Side-chain changes in a minibinder against a Streptococcus iniae DUF1398 protein

A tryptophan, flanked by other aromatic side chains and a leucine, marked the binding site on the DUF1398 domain-containing protein of Streptococcus iniae. The starting design, a 78-residue minibinder, laid its proline-rich N-terminal loop against this patch. All structures and changes in binding described here were computed, and none was measured.

Target sequence: MFTKDAIITAQEAFGGKNFPQLVKAFIQMGVVSNRLSILDGQASYQAKDGQTISLPTVKVEVVADQIDRQAFLKNLKRHQAGDSDFLAFCKDCAQAGVAYWQVDLVGKTCCYFSKDGRQIYEEAIPV

Starting binder sequence: PPPQLPPNPLYFLLYKLKKLIKEGKLTKEEAKKKIEEAMKKIKEPEKEYGVQMVKNLEPEDKEFMKEIFKKYGLKNNQ

The two are predicted to dock like this:
């Protein structure tokens, strides 16, 4: 059940519409974490046994070396309030030094990282 | 909620059409037509996102999508 078809089906049904149902669908198909990397331009999904499935996403050319945590947090709040779209948020992330974020479906957290893997911020997921 | 991968109707459609082509149920020309029709329905900000995503496709798929973007005169094609 951990298949690209199942991931795409869940994304079409619930992505951006019903986050708790999206998480439920991912857990049922065996996803334990997913990562969205604007540095690599990939959304990847990992199963318990270490298998990984990837979908393409936005890739930015440059992520800043310098981390601006305050700018990132302002921009995250704007995006979560519906006041910026996904592409705008990705550009904001790049300028603030955020290269990827990872949802841990077991631990029910989302962590945000610089391009060299430093954790910039962590929040609980609303499930 | 955390920032999520937004629905990308062009990529999801491309993925489904590639399966039909492999199964012999659809030609490449028919698939191009279906993607062209879907592009007419997509709002301008979603078109920009779709173009940015195309940059990360496998080379064959990238060329296929670039031909469609060029034919429709999209400002965001390379």

Binder Pro3 lay against that tryptophan, target Trp101. The binder's first helix met the target helix bearing Asp5 and Ile8, while its second helix and the following loop reached target Leu87 and the stretch from Pro56 to Lys59. Each step introduced mutations into the running best binder, initially this design.

Step 1 combined Y15S and M39K and was predicted to be damaging. In the first helix, Tyr15 had rested against target Lys4, Asp5 and Ile8 and hydrogen-bonded to Asp5, whereas Met39 in the second helix had no stable contact. Loss of the ring was a plausible cause, but the mutant could not be placed reliably on the target.

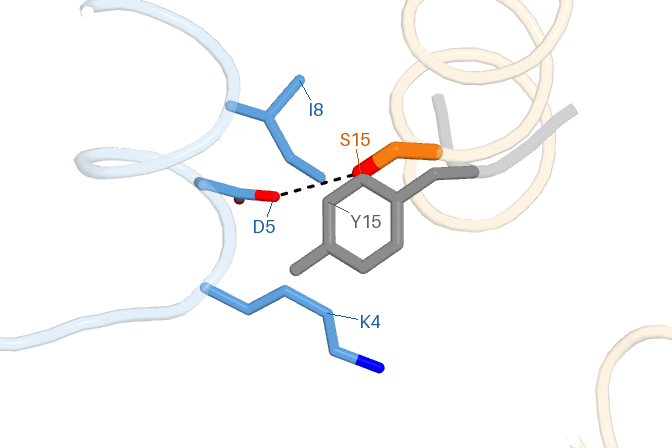
Y15S is shown with the old side chain in gray, the new one in orange, and target Lys4, Asp5 and Ile8 in blue. Throughout, dashed lines are the polar contacts of just the one model drawn; the text counts only contacts that most of the models share.

With P45D and N56D in step 2, predicted affinity was higher, and this design became the running best. Asp45, in the second helix, gained a contact with target Leu87. In the following loop, Asn56 had touched target Gly41 and Lys59 and bonded to the Thr57 backbone, but Asp56 only grazed target Pro56. Binder Tyr49 gained a hydrogen bond to target Asp85 and packing against Asp85 and Leu87, while binder Lys16 lost its salt bridge to target Glu12. The benefit may have come from a resettling of the binder as a whole.

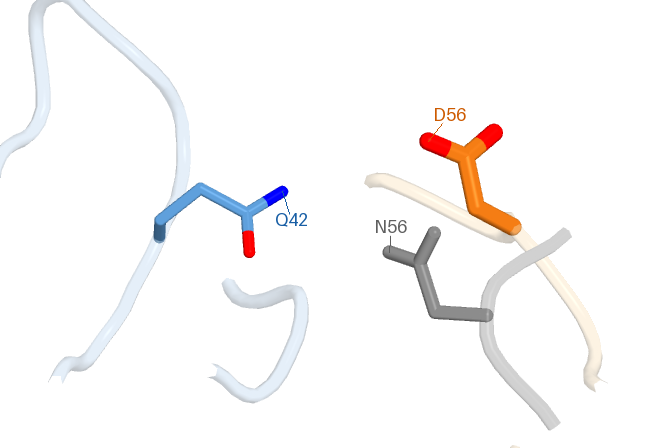
N56D is shown near target Gln42, with the old binder superimposed on the new pose.

The mutations of step 3, P6M and M53Y, were predicted to be tolerated, without gain, and were not kept. Both loop positions retained their target partners, Phe86 for residue 6 and Val58 and Leu87 for residue 53, suggesting that these nonpolar surfaces accepted more than one shape.

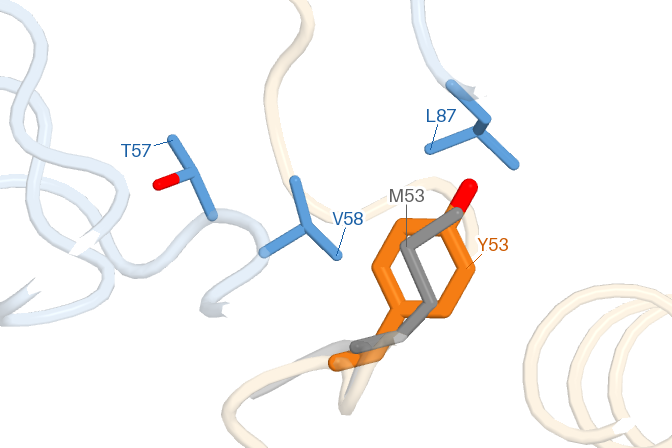
M53Y is shown with target Thr57, Val58 and Leu87.

Step 4 introduced P2W, V54N and D56F, and predicted affinity was lower. Trp2 reached additional target residues, Gln80, Glu123 and Pro126, but lost the proline's contact with Val103, and binder Pro1 left target Phe19. Asn54 kept the valine's backbone bond to target Thr57 and bonded to the Gly41 backbone, with less packing, while Phe56 lay against target Pro56. The new aromatic contacts apparently did not make up for the original fit.

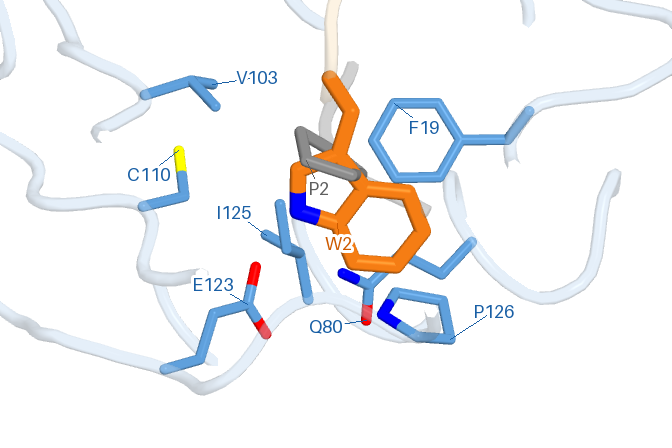
P2W is shown among target Phe19, Gln80, Val103, Cys110, Glu123, Ile125 and Pro126.

In step 5, M53F and E58D were predicted to be advantageous, and both were carried forward. Phe53 covered target Val58 and Leu87 as methionine had, and Asp58, in the same loop, preserved the salt bridge to target Lys4. Binder Val54 additionally reached target Lys59. A rigid nonpolar ring may have suited the aliphatic patch, although the contacts changed too little to explain the gain.

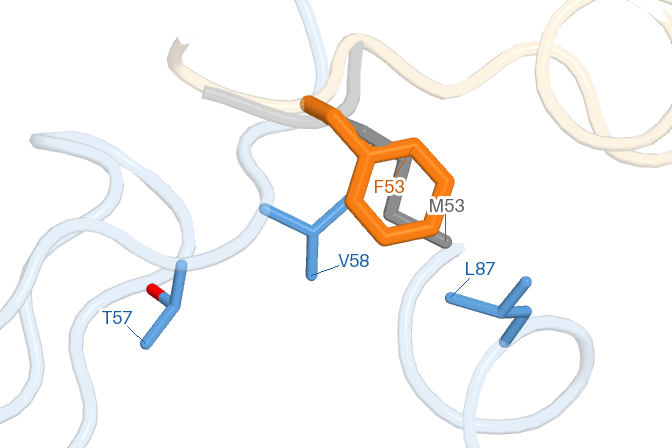
M53F is shown with target Thr57, Val58 and Leu87.

D45L and D56E, in step 6, left predicted affinity about the same, and the running best stood. Leu45 touched target Leu87 just as aspartate had, and Glu56 remained at the fringe of target Pro56. Position 45 did not appear to require a charge.

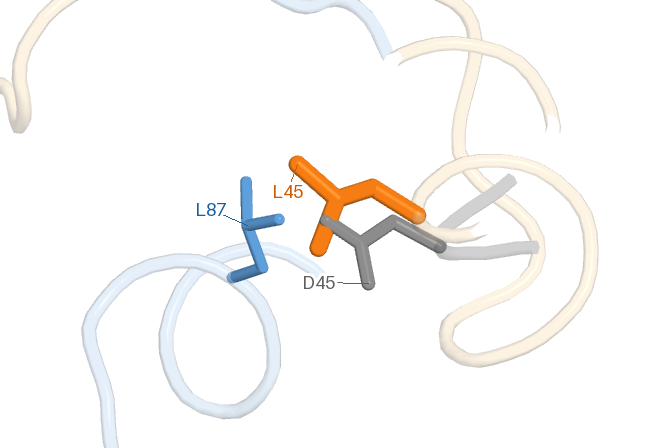
D45L is shown beside target Leu87.

Step 7 paired F12S with Y15H, which were predicted to be tolerated but did not displace the running best. In the first helix, Ser12 gave up the phenylalanine's packing against target Ile8, Gln11 and Leu55. His15 stayed on target Asp5 and Ile8, hydrogen-bonding to Asp5 where tyrosine had bonded to Thr9. The large ring at position 12 thus seemed dispensable.

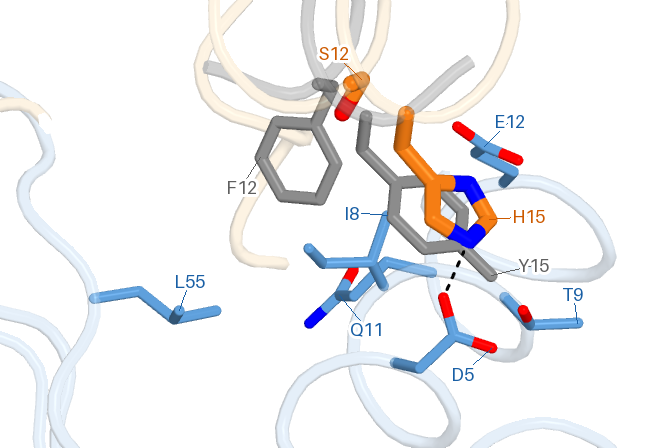
Y15H and F12S are shown with target Asp5, Ile8, Thr9, Gln11, Glu12 and Leu55.

For L5P and V54A, in step 8, predicted affinity was lower. Pro5 kept the leucine's contacts with target Leu36, Thr57 and Phe86. Ala54 retained the backbone bond to target Thr57 and contact with Pro56, but no longer packed against Gly41, Thr57 or Lys59. Trimming the valine was the likelier cause, though it was not tested alone.

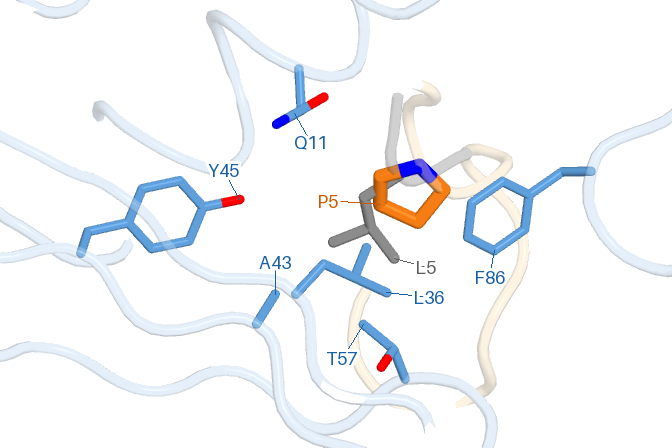
L5P is shown with target Gln11, Leu36, Ala43, Tyr45, Thr57 and Phe86.

Step 9, comprising V54F and D58E, was predicted to be severely damaging. Phe54 lost both the valine's packing and its backbone hydrogen bond, scarcely reaching target Thr57, whereas Glu58 maintained the salt bridge to target Lys4. The ring was probably too bulky to let the two backbones meet.

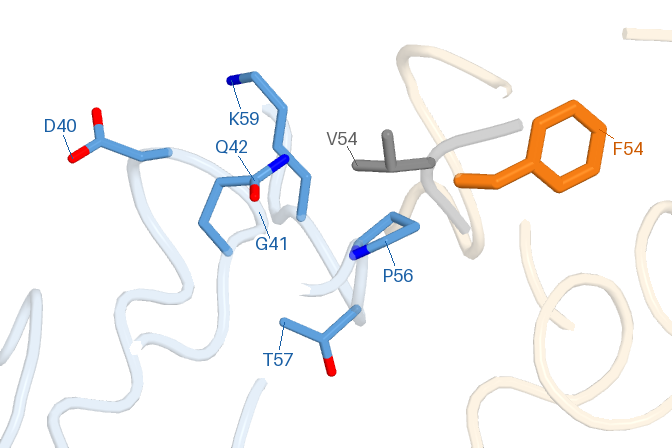
V54F is shown with target Asp40, Gly41, Gln42, Pro56, Thr57 and Lys59.

Step 10 combined L5P, Y15L and K41R, and predicted affinity was much higher, so all three entered the running best. Pro5 sat against target Leu36 and Phe86 but not Thr57. Leu15 covered target Asp5 and Ile8 without the tyrosine's bond to Thr9, and residue 41, in the second helix, still had no lasting contact. Binder Pro7 now met target Gln11 and Glu12, and binder Asn8 bonded to the backbone of target Pro56. Proline may have stiffened the N-terminal loop while leucine suited the nonpolar Ile8, but no mutation could be credited singly, and L5P had also been part of the unfavorable pair in step 8.

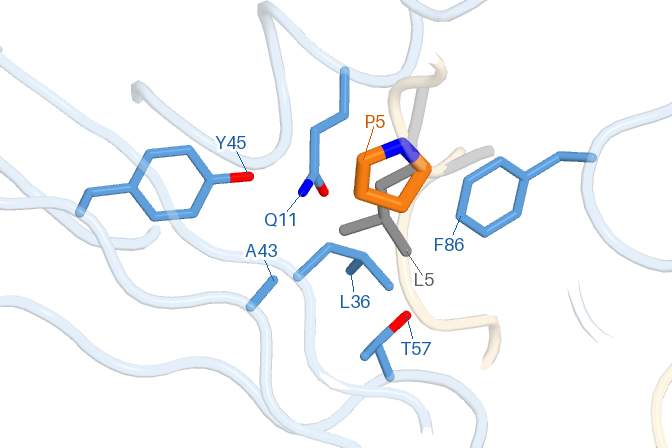
L5P is shown among target Gln11, Leu36, Ala43, Tyr45, Thr57 and Phe86.

P2E and Y11P followed in step 11 and gave far lower predicted affinity. Pro2 had nestled among target Phe19, Val103, Cys110 and Ile125, of which glutamate kept only Phe19. Pro11 held on to target Pro56 but lost the tyrosine's contacts with Ile8 and Leu55. A charge in a nonpolar pocket and a proline in the first helix could each have contributed.

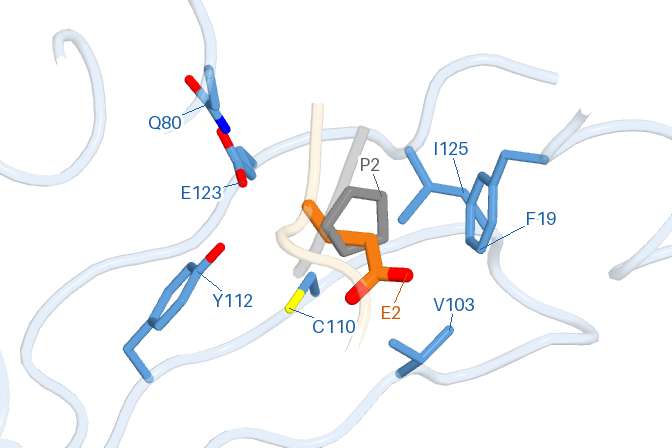
P2E is shown with target Phe19, Gln80, Val103, Cys110, Tyr112, Glu123 and Ile125.

In step 12, P5N, Q52E and D61E were predicted to be strongly damaging. Asn5 kept the proline's partners and added a hydrogen bond to target Thr57, and Glu52 preserved the loop's backbone bond to target Lys59. However, Glu61 in the third helix lost the aspartate's salt bridge to target Lys4, and binder Asn8 came away from target Pro56. A looser N-terminal loop or the missing ion pair may have outweighed the new bond.

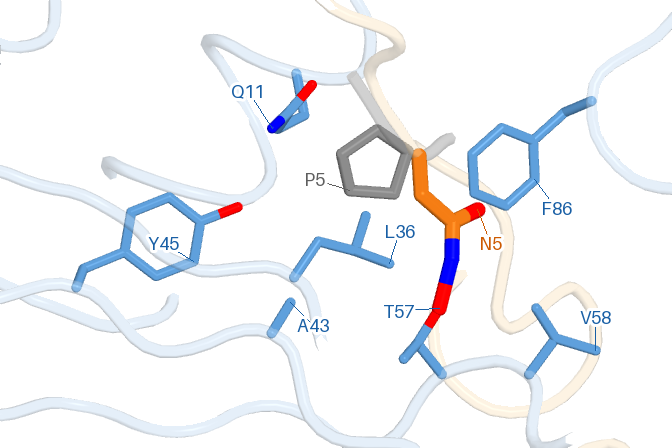
P5N is shown with target Gln11, Leu36, Ala43, Tyr45, Thr57, Val58 and Phe86.

After P3T, P5S and V51L in step 13, predicted affinity was much lower. Pro3 had been surrounded by target Leu76, His79, Phe86, Phe89, Trp101 and Tyr112, with its backbone bonded to Trp101. Thr3 exchanged this for hydrogen bonds to target Gly16 and His79, Ser5 left target Leu36 and Phe86, and binder Pro2 lost packing too. Leu51 kept target Val58 and added Leu87. Proline rings stack well on aromatic faces, and polar bonds were probably a poor substitute.

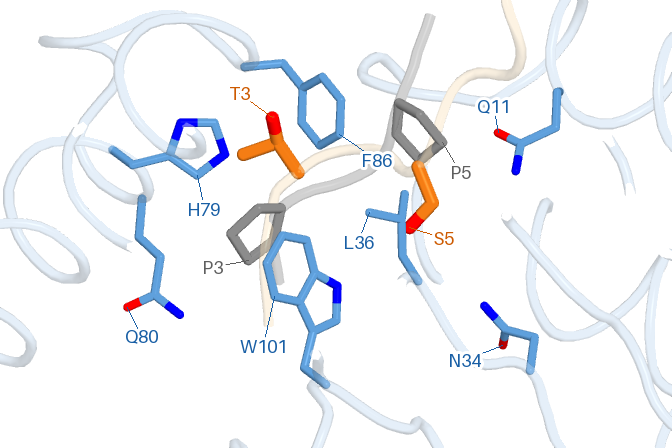
P3T and P5S are shown with target Gln11, Asn34, Leu36, His79, Gln80, Phe86 and Trp101, with the old binder superimposed on the new pose.

Step 14 brought P7I and Y11W, a pair predicted to be highly damaging. Ile7 only brushed target Glu12, where proline had lain against Gln11 and Glu12. Trp11 traded target Leu55 for Lys4 and bonded to the Pro56 backbone, while binder Asn8 lost its own bond there. The larger ring may have displaced Asn8.

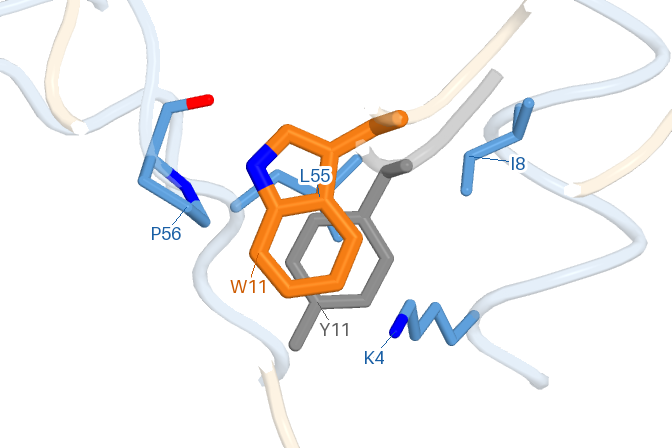
Y11W is shown with target Lys4, Ile8, Leu55 and Pro56.

With Y49F and D56P in step 15, predicted affinity was far lower. Lacking the hydroxyl, Phe49 in the second helix lost the hydrogen bond and packing with target Asp85, though it stayed on Leu87 and Ala88. Binder residue 56 remained marginal to the interface, but proline there could have distorted the loop, so the hydroxyl alone could not be blamed.

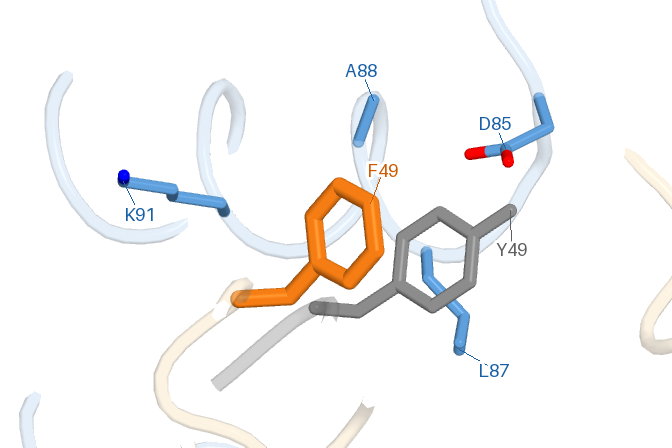
Y49F is shown with target Asp85, Leu87, Ala88 and Lys91.

Q4T and V51E, in step 16, were predicted to be very damaging. Gln4 had lain against target Phe19 and Leu22 and hydrogen-bonded to Asn34, and Val51 had touched target Val58. The mutant yielded no dependable model of the complex. Threonine may have been too short to reach Asn34, and glutamate ill suited to a nonpolar neighbor.

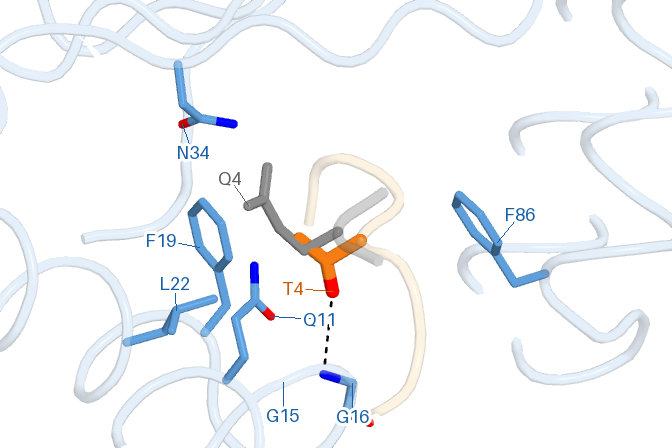
Q4T is shown with target Gln11, Gly15, Gly16, Phe19, Leu22, Asn34 and Phe86.

Step 17 joined Q4Y, V51L and F53D, and predicted affinity was much lower. The binding mode was again uncertain, leaving the new contacts unknown. Plausible causes were loss of the glutamine amide that bonded to target Asn34 and the arrival of a carboxylate where Phe53 had covered target Val58 and Leu87.

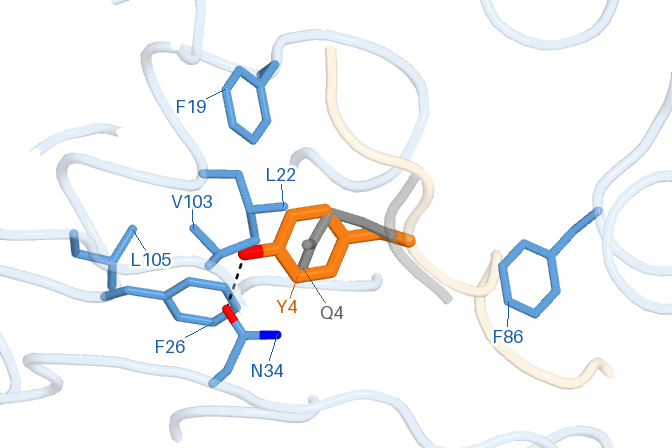
Q4Y is shown with target Phe19, Leu22, Phe26, Asn34, Phe86, Val103 and Leu105.

In step 18, N8Y and L15K were predicted to be severely damaging. Tyr8 lost the asparagine's bond to the backbone of target Pro56 and made only glancing contact. Lys15 formed a salt bridge with target Asp5 but gave up the leucine's packing against Asp5 and Ile8. The ion pair apparently did not repay these losses.

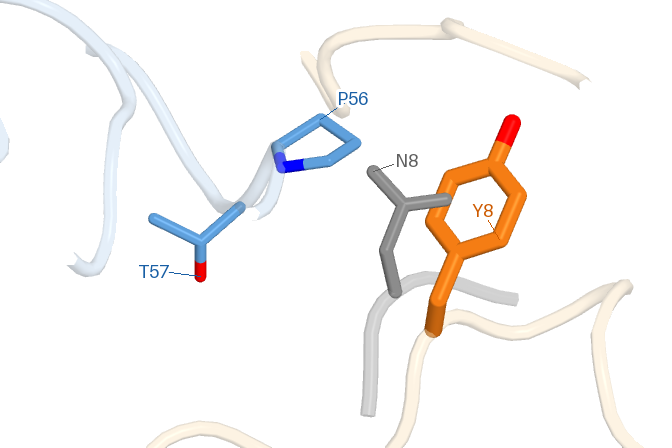
N8Y is shown with target Pro56 and Thr57.

The best design overall came from step 10 and carried L5P, Y15L, K41R, P45D, M53F, N56D and E58D. Its predicted affinity was much higher than that of the starting design, and its interface was modelled with confidence.

Final binder sequence: PPPQPPPNPLYFLLLKLKKLIKEGKLTKEEAKKKIEEAMKRIKEDEKEYGVQFVKDLDPEDKEFMKEIFKKYGLKNNQ

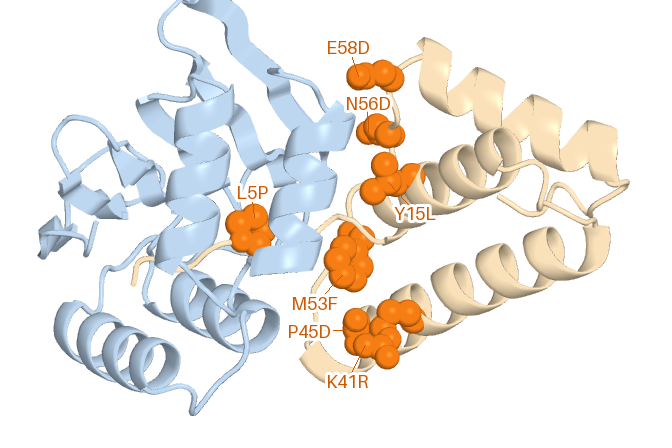
The whole final complex is shown with the target in pale blue, the binder in pale orange, and side chains that differ from the start as orange spheres.

Because mutations always came in groups, the preferences of single positions remained inferences. The predictions favored a proline-rich N-terminal loop, with Pro2 in the nonpolar pocket by target Val103, Pro3 in the aromatic cluster around target Trp101, Pro5 on target Leu36 and Phe86, and Pro7 by target Gln11 and Glu12. They also favored amides at binder positions 4 and 8, bonding to target Asn34 and the Pro56 backbone. In the first helix they favored Tyr11 and a residue at position 15, such as leucine, able to cover target Ile8. Further along, they favored Tyr49 bonded to target Asp85, nonpolar Val51 and Phe53 on target Val58, a valine-sized residue at position 54 allowing backbone pairing with target Thr57, and acidic side chains at positions 58, 60 and 61 around target Lys4.

Binder positions 6, 12 and 45 appeared more permissive. The predictions disfavored designs with charges against nonpolar patches at positions 2, 51 or 53, polar replacements for Pro3 or Pro5, a much smaller or larger residue at 54, bulkier rings at 8 or 11, or proline at 11 or 56.